Variants of a nanobody against a putative ThiamineS protein

The target is a putative ThiamineS protein from Desulfovibrionaceae: MKIKVICFGHLGVYLSEGIFLEIPEGSSAGDLPACLGFEPEKVAMYFIGEARVEFDHPLTEGDVVKMFPPITGG

The starting binder, numbered sequentially along its chain: ELQLVESGGGLVQAGGSLTVSCAASGFTSGIEAMGWSRQAPGKERELVAMITRGGIKIYADTVEGRFTISRDNAKNTLYLQMNSLKPEDTAMYYCVAQPYYVPNIFRNDDNYWGQGTQVTVSG

Modelled complex:
């Protein structure tokens, strides 16, 4: 399945602009950091649209997933 | 030494298709990802597509839905199938191989680069 991924804040060091990933069916939001070569613990929040989703949220074809790091200081 | 040799570039009409290839030879066992970048005259280099050893595929926005990356592991050959070509796809296309998988390919000094193959889209 194909999804779009966007990294925000200092996660941009791993991915400086939005890209499309082709990943296995059944993947969840928390699987995306490994697909981009970094640890899932570096992501504090995942969003699809304006909704925050949990780490185990199933992805579907055409999802646009935004990943945000922890807030500065912590 | 790892060597990357691109081929398959040429002149094609807008709306047409073209496949470019990258043959890898030498010490390939340490390569974690391979991909394509391009540079048009007067423009900055940009990522086109990547494929990891594990089979994860990445595409830039500008080519999504039109280009398909694939790899034949038995032949150590990377392919880029380009469909629905546009004049703005005109560029030198470079093969890249990464010992360390980093989607931001221009910030990794350890990458291996080919000499490029020219793709020209008229129309």
């Amino acid at each position: 399945m194909k999804i779009k991924v966007i990294c925000f804040g200092h996660l941009g060091v791993y991915l400086s602009e939005g890209i499309f990933l082709e990943i296995p069916e059944g993947s969840s939001a928390g699987d995306l950091p490994a697909c981009l070569g970094f640890e899932p613990e570096k992501v504090a929040m995942y969003f699809i649209g304006e909704a925050r989703v949990e780490f185990d949220h199933p992805l579907t074809e055409g999802d646009v997933v935004k990943m945000f790091p922890p807030i500065t200081g912590g | 030494e790892l060597q990357l040799v691109e081929s398959g570039g040429g002149l094609v009409q807008a709306g047409g298709s073209l496949t470019v290839s990258c043959a890898a030879s030498g010490f390939t066992s340490g390569i974690e990802a391979m991909g394509w970048s391009r540079q048009a005259p007067g423009k900055e280099r940009e990522l086109v597509a990547m494929i990891t050893r594990g089979g994860i595929k990445i595409y830039a926005d500008t080519v999504e839905g039109r280009f398909t990356i694939s790899r034949d592991n038995a032949k150590n050959t990377l392919y880029l199938q380009m469909n629905s070509l546009k004049p703005e796809d005109t560029a030198m296309y470079y093969c890249v191989a990464q010992p360390y998988y980093v989607p931001n390919i221009f910030r990794n000094d350890d990458n291996y680069w080919g000499q490029g193959t020219q793709v020209t889209v008229s129309g």

Every structure here is computed rather than measured, and every verdict on binding is a prediction drawn from a modelled interface.

1. Q: Gain, loss or no change from mutating the starting binder's Ile56 to Val and Tyr59 to Val, both in CDR2? A: A predicted loss, so the start remains the incumbent. Ile56 rests against target Cys35, and Tyr59 makes a backbone hydrogen bond with the backbone of target Phe20. The variant cannot be placed reliably on the target. Smaller side chains may loosen the fit, but neither mutation can be singled out.

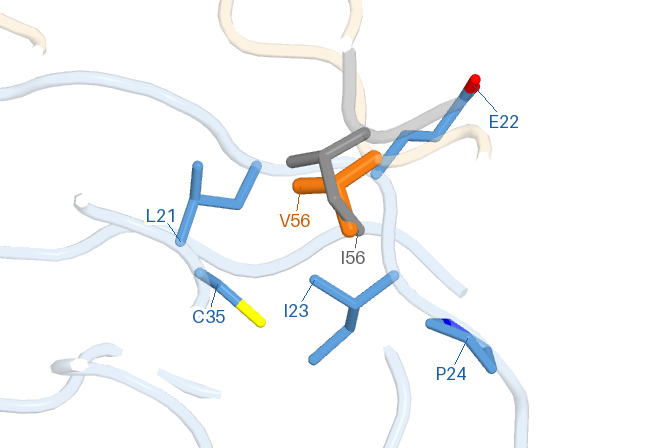
Ile56 to Val, with the old side chain in gray, the new one in orange, and target Leu21 through Pro24 and Cys35 in blue. The close-ups each come from a single predicted structure, whose polar contacts are dashed; the text follows the consensus of the predictions, so the two can differ.

2. Q: Should Glu32 to Leu, in CDR1, be avoided? A: Yes, predicted binding drops sharply. Glu32 has no lasting contact with the target, yet the leucine variant finds no dependable binding position. The contacts do not explain this; perhaps the glutamate helps shape the binder's own loops.

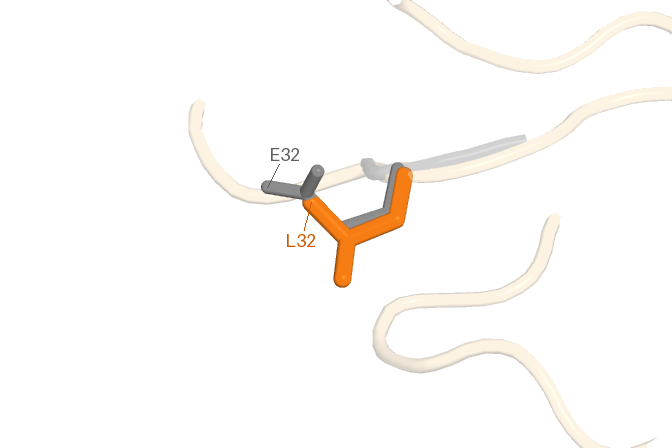
Glu32 to Leu, overlaid on the incumbent's pose, with no target residue near enough to draw.

3. Q: Is Ile58 to Pro in CDR2, with Pro103 to Arg in CDR3, likely to harm binding? A: Yes, severe harm is predicted. Ile58 nestles against target Ile19 and Leu21, and Pro103 against target Leu36; the variant's placement is uncertain. Proline could distort the CDR2 backbone, while arginine would bring charge to a greasy surface.

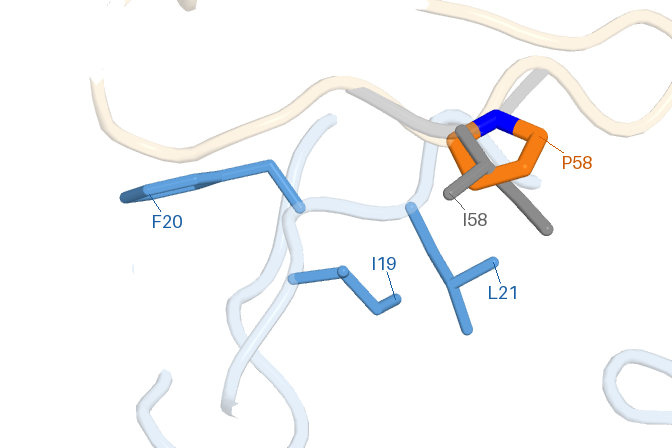
Ile58 to Pro, overlaid on the incumbent's pose beside target Ile19, Phe20 and Leu21.

4. Q: Would a CDR2 variant with Ile56 to Val and Lys57 to His bind more weakly than the incumbent, or more strongly? A: Much more weakly, by prediction. Ile56 touches target Cys35, while Lys57 lies along target Glu22, their backbones hydrogen bonded. No trustworthy complex emerges afterwards. Histidine may be a poor substitute for a flexible, positive side chain beside glutamate, though its effect is not separated from the valine's.

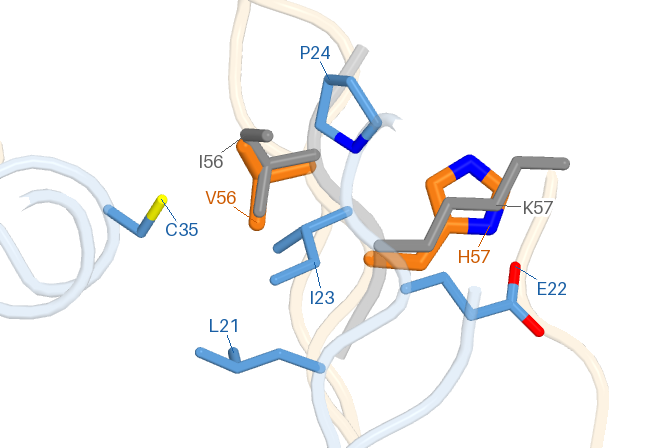
Lys57 to His and Ile56 to Val, near target Leu21 through Pro24 and Cys35.

5. Q: How would you characterise the effect of Ile56 to Lys in CDR2 with Tyr101 to Gln in CDR3? A: Unfavourable: modelled binding suffers greatly. Both original residues touch target Cys35. Tyr101 also hydrogen bonds to that residue's backbone and covers target Leu36 and Gly37. The variant has no well-defined pose to inspect, but either more polar side chain might suit this largely nonpolar patch badly.

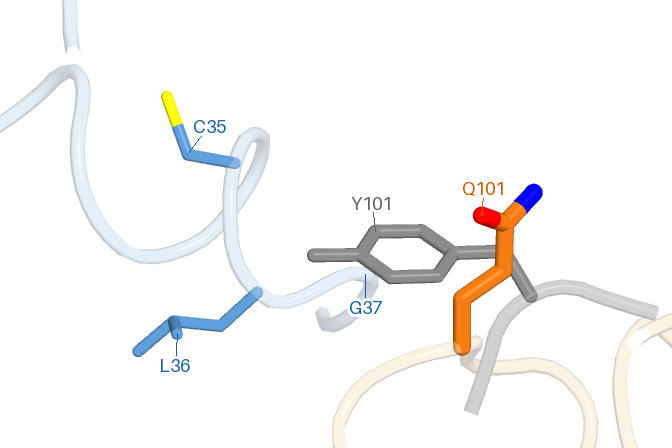
Tyr101 to Gln beside target Cys35, Leu36 and Gly37.

6. Q: Gain, loss or no change from Lys57 to Gly and Ile58 to Val in CDR2? A: A large predicted loss. Glycine removes the side chain lying against target Glu22, and valine shortens the one reaching target Ile19 and Leu21. The new arrangement is unresolved, so thinner packing and a floppier backbone are only plausible causes.

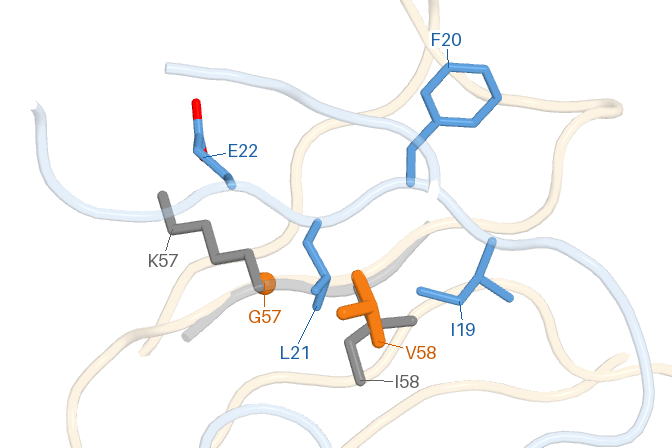
Ile58 to Val and Lys57 to Gly, overlaid on the incumbent's pose beside target Ile19 through Glu22.

7. Q: Should the CDR3 pair Tyr101 to Phe and Pro103 to Leu be avoided? A: Not necessarily; it is predicted to be neutral, and the incumbent stays. Lacking the hydroxyl, Phe101 loses the hydrogen bond to target Cys35 but keeps tyrosine's packing. Leu103 reaches beyond target Leu36 to Leu15, Ile19 and Phe38. Elsewhere, binder Ile56 and Asn104 gain contacts, while binder Asp61 nears the like charge of target Glu17. Gains and costs may cancel.

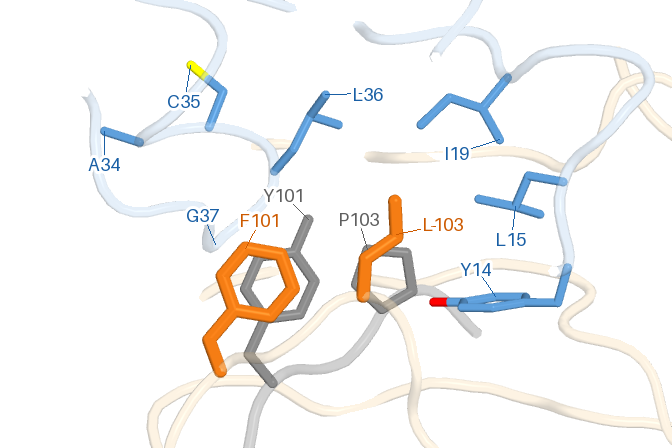
Tyr101 to Phe and Pro103 to Leu, with target Tyr14, Leu15, Ile19 and Ala34 through Gly37.

8. Q: Is Val102 to Asp, in CDR3, likely to harm binding? A: No, it is expected to be neutral, and it is not kept. Neither side chain engages the target steadily, which probably explains why a charge is tolerated. Binder Asn104 picks up a contact with target Tyr14, to no evident benefit.

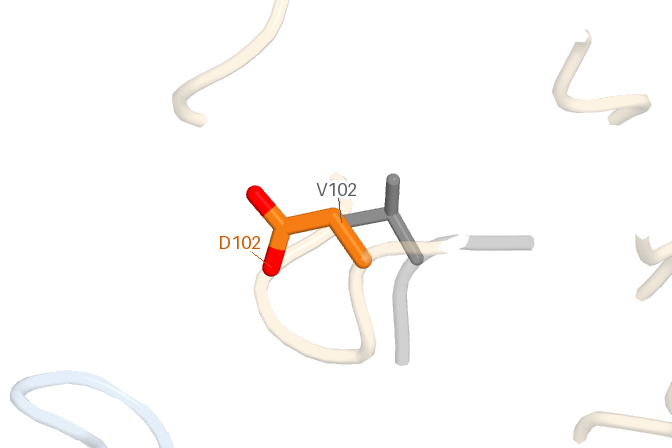
Val102 to Asp, with no target residue within drawing range.

9. Q: Would Ile58 to Tyr in CDR2, with Arg107 to His in CDR3, make binding weaker or stronger than the incumbent's? A: Far weaker, the prediction says. Ile58 fits against target Ile19 and Leu21, whereas Arg107 only grazes target Val13. The variant settles into no reliable position. A bulky ring could crowd the isoleucine's site, although the histidine may contribute too.

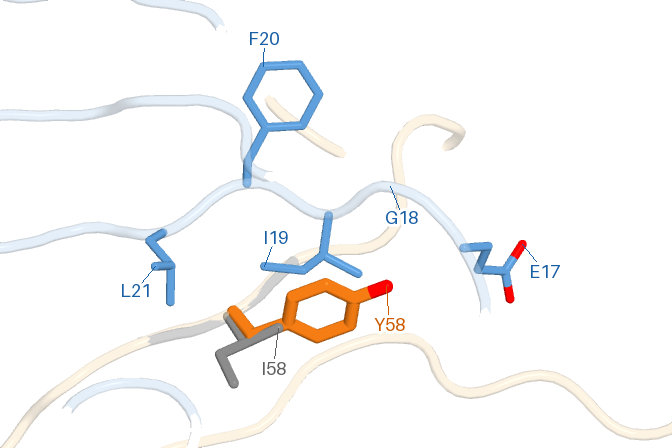
Ile58 to Tyr, overlaid on the incumbent's pose beside target Glu17 through Leu21.

10. Q: How would you characterise Tyr101 to Gln on its own? A: Neutral: computed binding is essentially unaltered, and the incumbent stands. Gln101 gives up packing against target Cys35 and Leu36, and its hydrogen bond moves from the backbone of Cys35 to that of Gly37. Binder Asn104 again meets target Tyr14. The ring thus seems dispensable, which points to Lys56 as the main problem in variant 5.

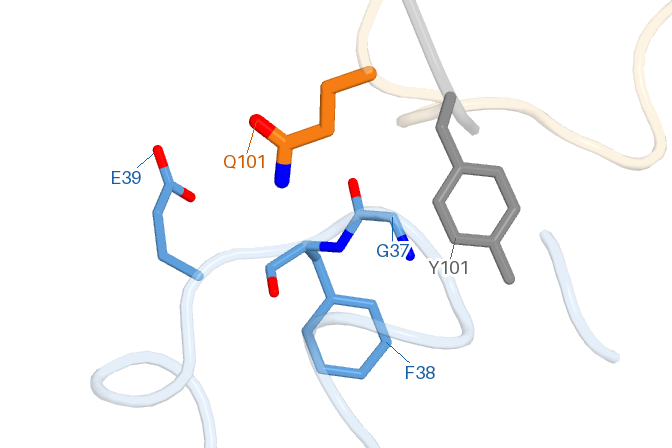
Tyr101 to Gln, with the old binder overlaid on the new pose near target Gly37, Phe38 and Glu39.

11. Q: Gain, loss or no change from Pro103 to Val in CDR3? A: A predicted gain, and this variant becomes the incumbent. Valine leans on target Leu36 as proline does, and binder Ile56 adds a contact with target Ile23. So similar a set of contacts explains little. Valine stays nonpolar while freeing the backbone from proline's ring, which may let the loop seat better.

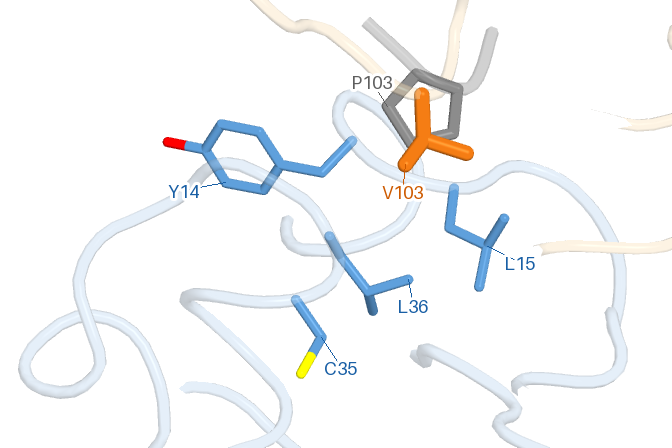
Pro103 to Val among target Tyr14, Leu15, Cys35 and Leu36.

12. Q: Should Tyr101 to Ile with Val102 to Asp, both in CDR3, be avoided? A: No, the pair boosts predicted binding and joins Val103 in the new incumbent. Ile101 lets go of target Cys35 but stays against Leu36 and Gly37, which Asp102 merely brushes. Binder Val103 now reaches target Phe38, binder Asn104 hydrogen bonds to the backbone of target Leu11, and binder Asp61 touches target Glu17. The loop may be fitting more closely overall. Asp102 alone is neutral in variant 8, but that binder has Pro103, so the credit stays with the pair.

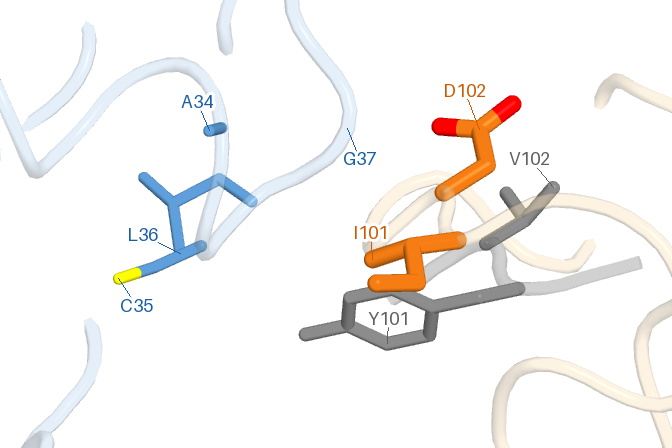
Tyr101 to Ile and Val102 to Asp beside target Ala34 through Gly37.

13. Q: Is Tyr59 to Thr in CDR2, with Val103 to Leu in CDR3, likely to be harmful? A: Yes, very harmful in the model. Thr59 keeps the backbone bond to target Phe20 but no longer lies against Glu22. Leu103 still touches target Leu15 and Leu36, yet loses Phe38 and valine's backbone bond with Leu36. Binder Asn104 and Arg107 lose their hydrogen bonds to the backbones of target Leu11 and His10, although binder Ile58 gains target Leu36. Leucine may displace this version of CDR3, but it is tolerated in variant 7, and the threonine could matter as much or more.

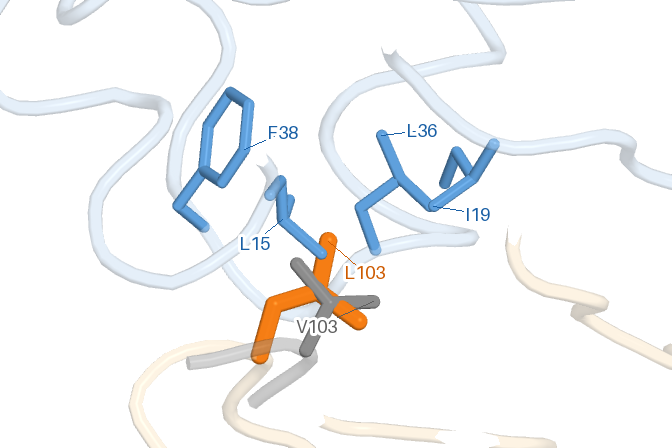
Val103 to Leu among target Leu15, Ile19, Leu36 and Phe38.

14. Q: Would the Gly54 to Ser variant, altered in CDR2, bind more weakly than the incumbent, or more strongly? A: Probably neither; the predictions are roughly equal, so glycine stays. Neither residue holds a contact with the target, and there appears to be room for a small polar group. Binder Asn104 trades packing against target Tyr14 for a hydrogen bond to the backbone of target Val13.

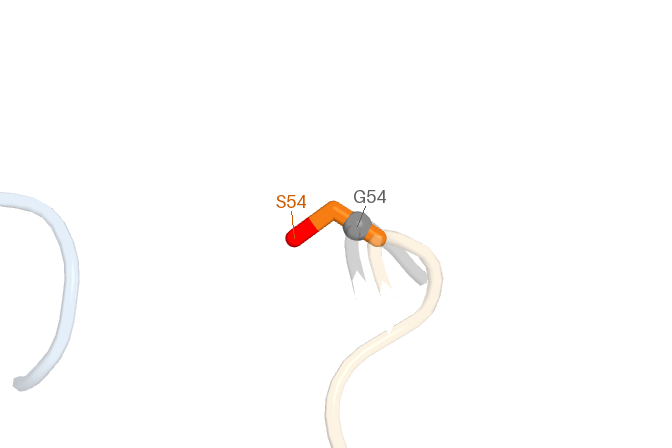
Gly54 to Ser, with no target residue close enough to show.

15. Q: How would you characterise Tyr59 to Asp, in CDR2? A: Unfavourable: predicted binding suffers badly. The backbone bond to target Phe20 survives, but the contact with target Glu22 goes. Binder Glu64 loses both its salt bridge to target Lys2 and its packing against Phe20, while binder Asn104 makes the same trade as in variant 14. Aspartate may be repelled by the acidic residues nearby. Since variant 13 also fares poorly with uncharged threonine, losing the ring may matter in itself.

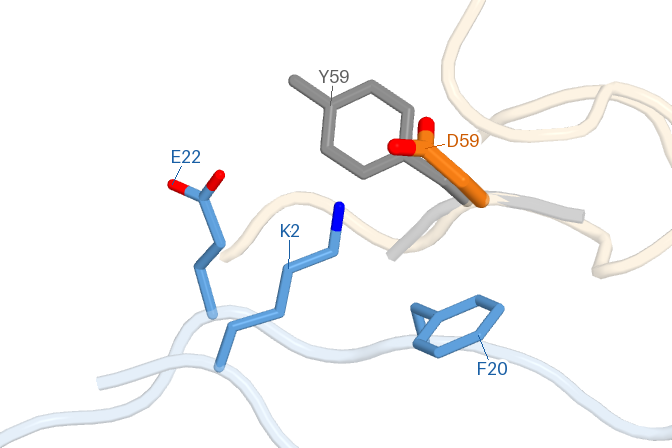
Tyr59 to Asp with target Lys2, Phe20 and Glu22.

16. Q: Gain, loss or no change from Gly55 to Phe in CDR2 and Pro99 to Arg in CDR3? A: A predicted gain, and both pass into the incumbent. Phe55, like the glycine, only skims target Glu22, and position 99 has no persistent target contact before or after. Binder Asn104 loses its contact with target Tyr14. These contacts do not account for the improvement; either mutation might act through loop shape.

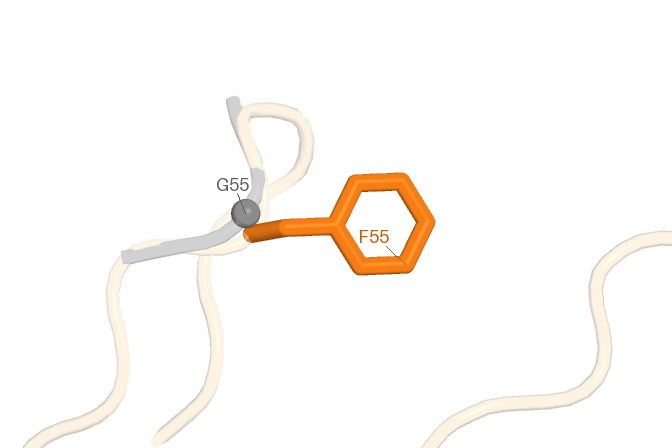
Gly55 to Phe, with no target residue near enough to appear.

The best design overall carries Gly55 to Phe, Pro99 to Arg, Tyr101 to Ile, Val102 to Asp and Pro103 to Val. Its interface is modelled with confidence, and it is predicted to bind far better than the start.

Its sequence is: ELQLVESGGGLVQAGGSLTVSCAASGFTSGIEAMGWSRQAPGKERELVAMITRGFIKIYADTVEGRFTISRDNAKNTLYLQMNSLKPEDTAMYYCVAQRYIDVNIFRNDDNYWGQGTQVTVSG

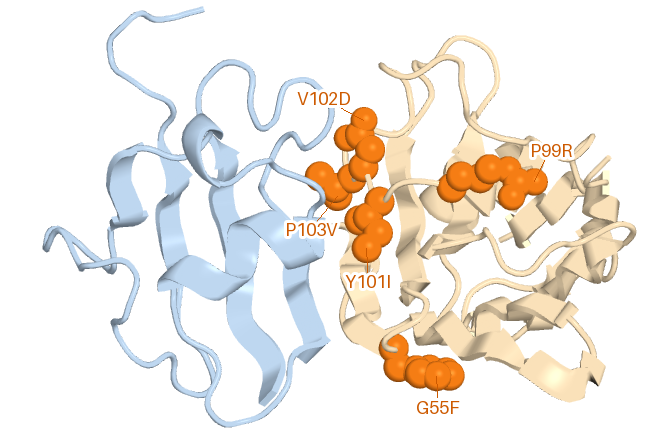
The final complex, with the target in pale blue, the binder in pale orange and the side chains that differ from the start as orange spheres.

What, then, does this target want from a binder? The predictions favour a CDR2 that pairs with the target's strand, the backbones of binder Lys57 and Tyr59 bonding to target Glu22 and Phe20, and both side chains lying against Glu22. They favour isoleucine at 56, against target Ile23, Pro24 and Cys35, and at 58, against target Ile19, Leu21 and Leu36. Alongside, the binder's acidic framework residues Asp61 and Glu64 form salt bridges with target Lys4 and Lys2.

In CDR3, the predictions favour branched nonpolar residues: valine at 103 against target Leu15, Leu36 and Phe38, and isoleucine at the more permissive 101, accompanied by Asp102. Binder Asn104 and Arg107 supply hydrogen bonds to the target's backbone, and binder Phe106 rests on target Tyr14. Phe55 and Arg99 are favoured as a pair, for reasons that remain unclear.

The predictions argue most directly against aspartate at 59 and leucine at 32. On the less certain evidence of paired mutations, they also discourage lysine at 56, replacing Lys57, reshaping Ile58, and combining Thr59 with Leu103.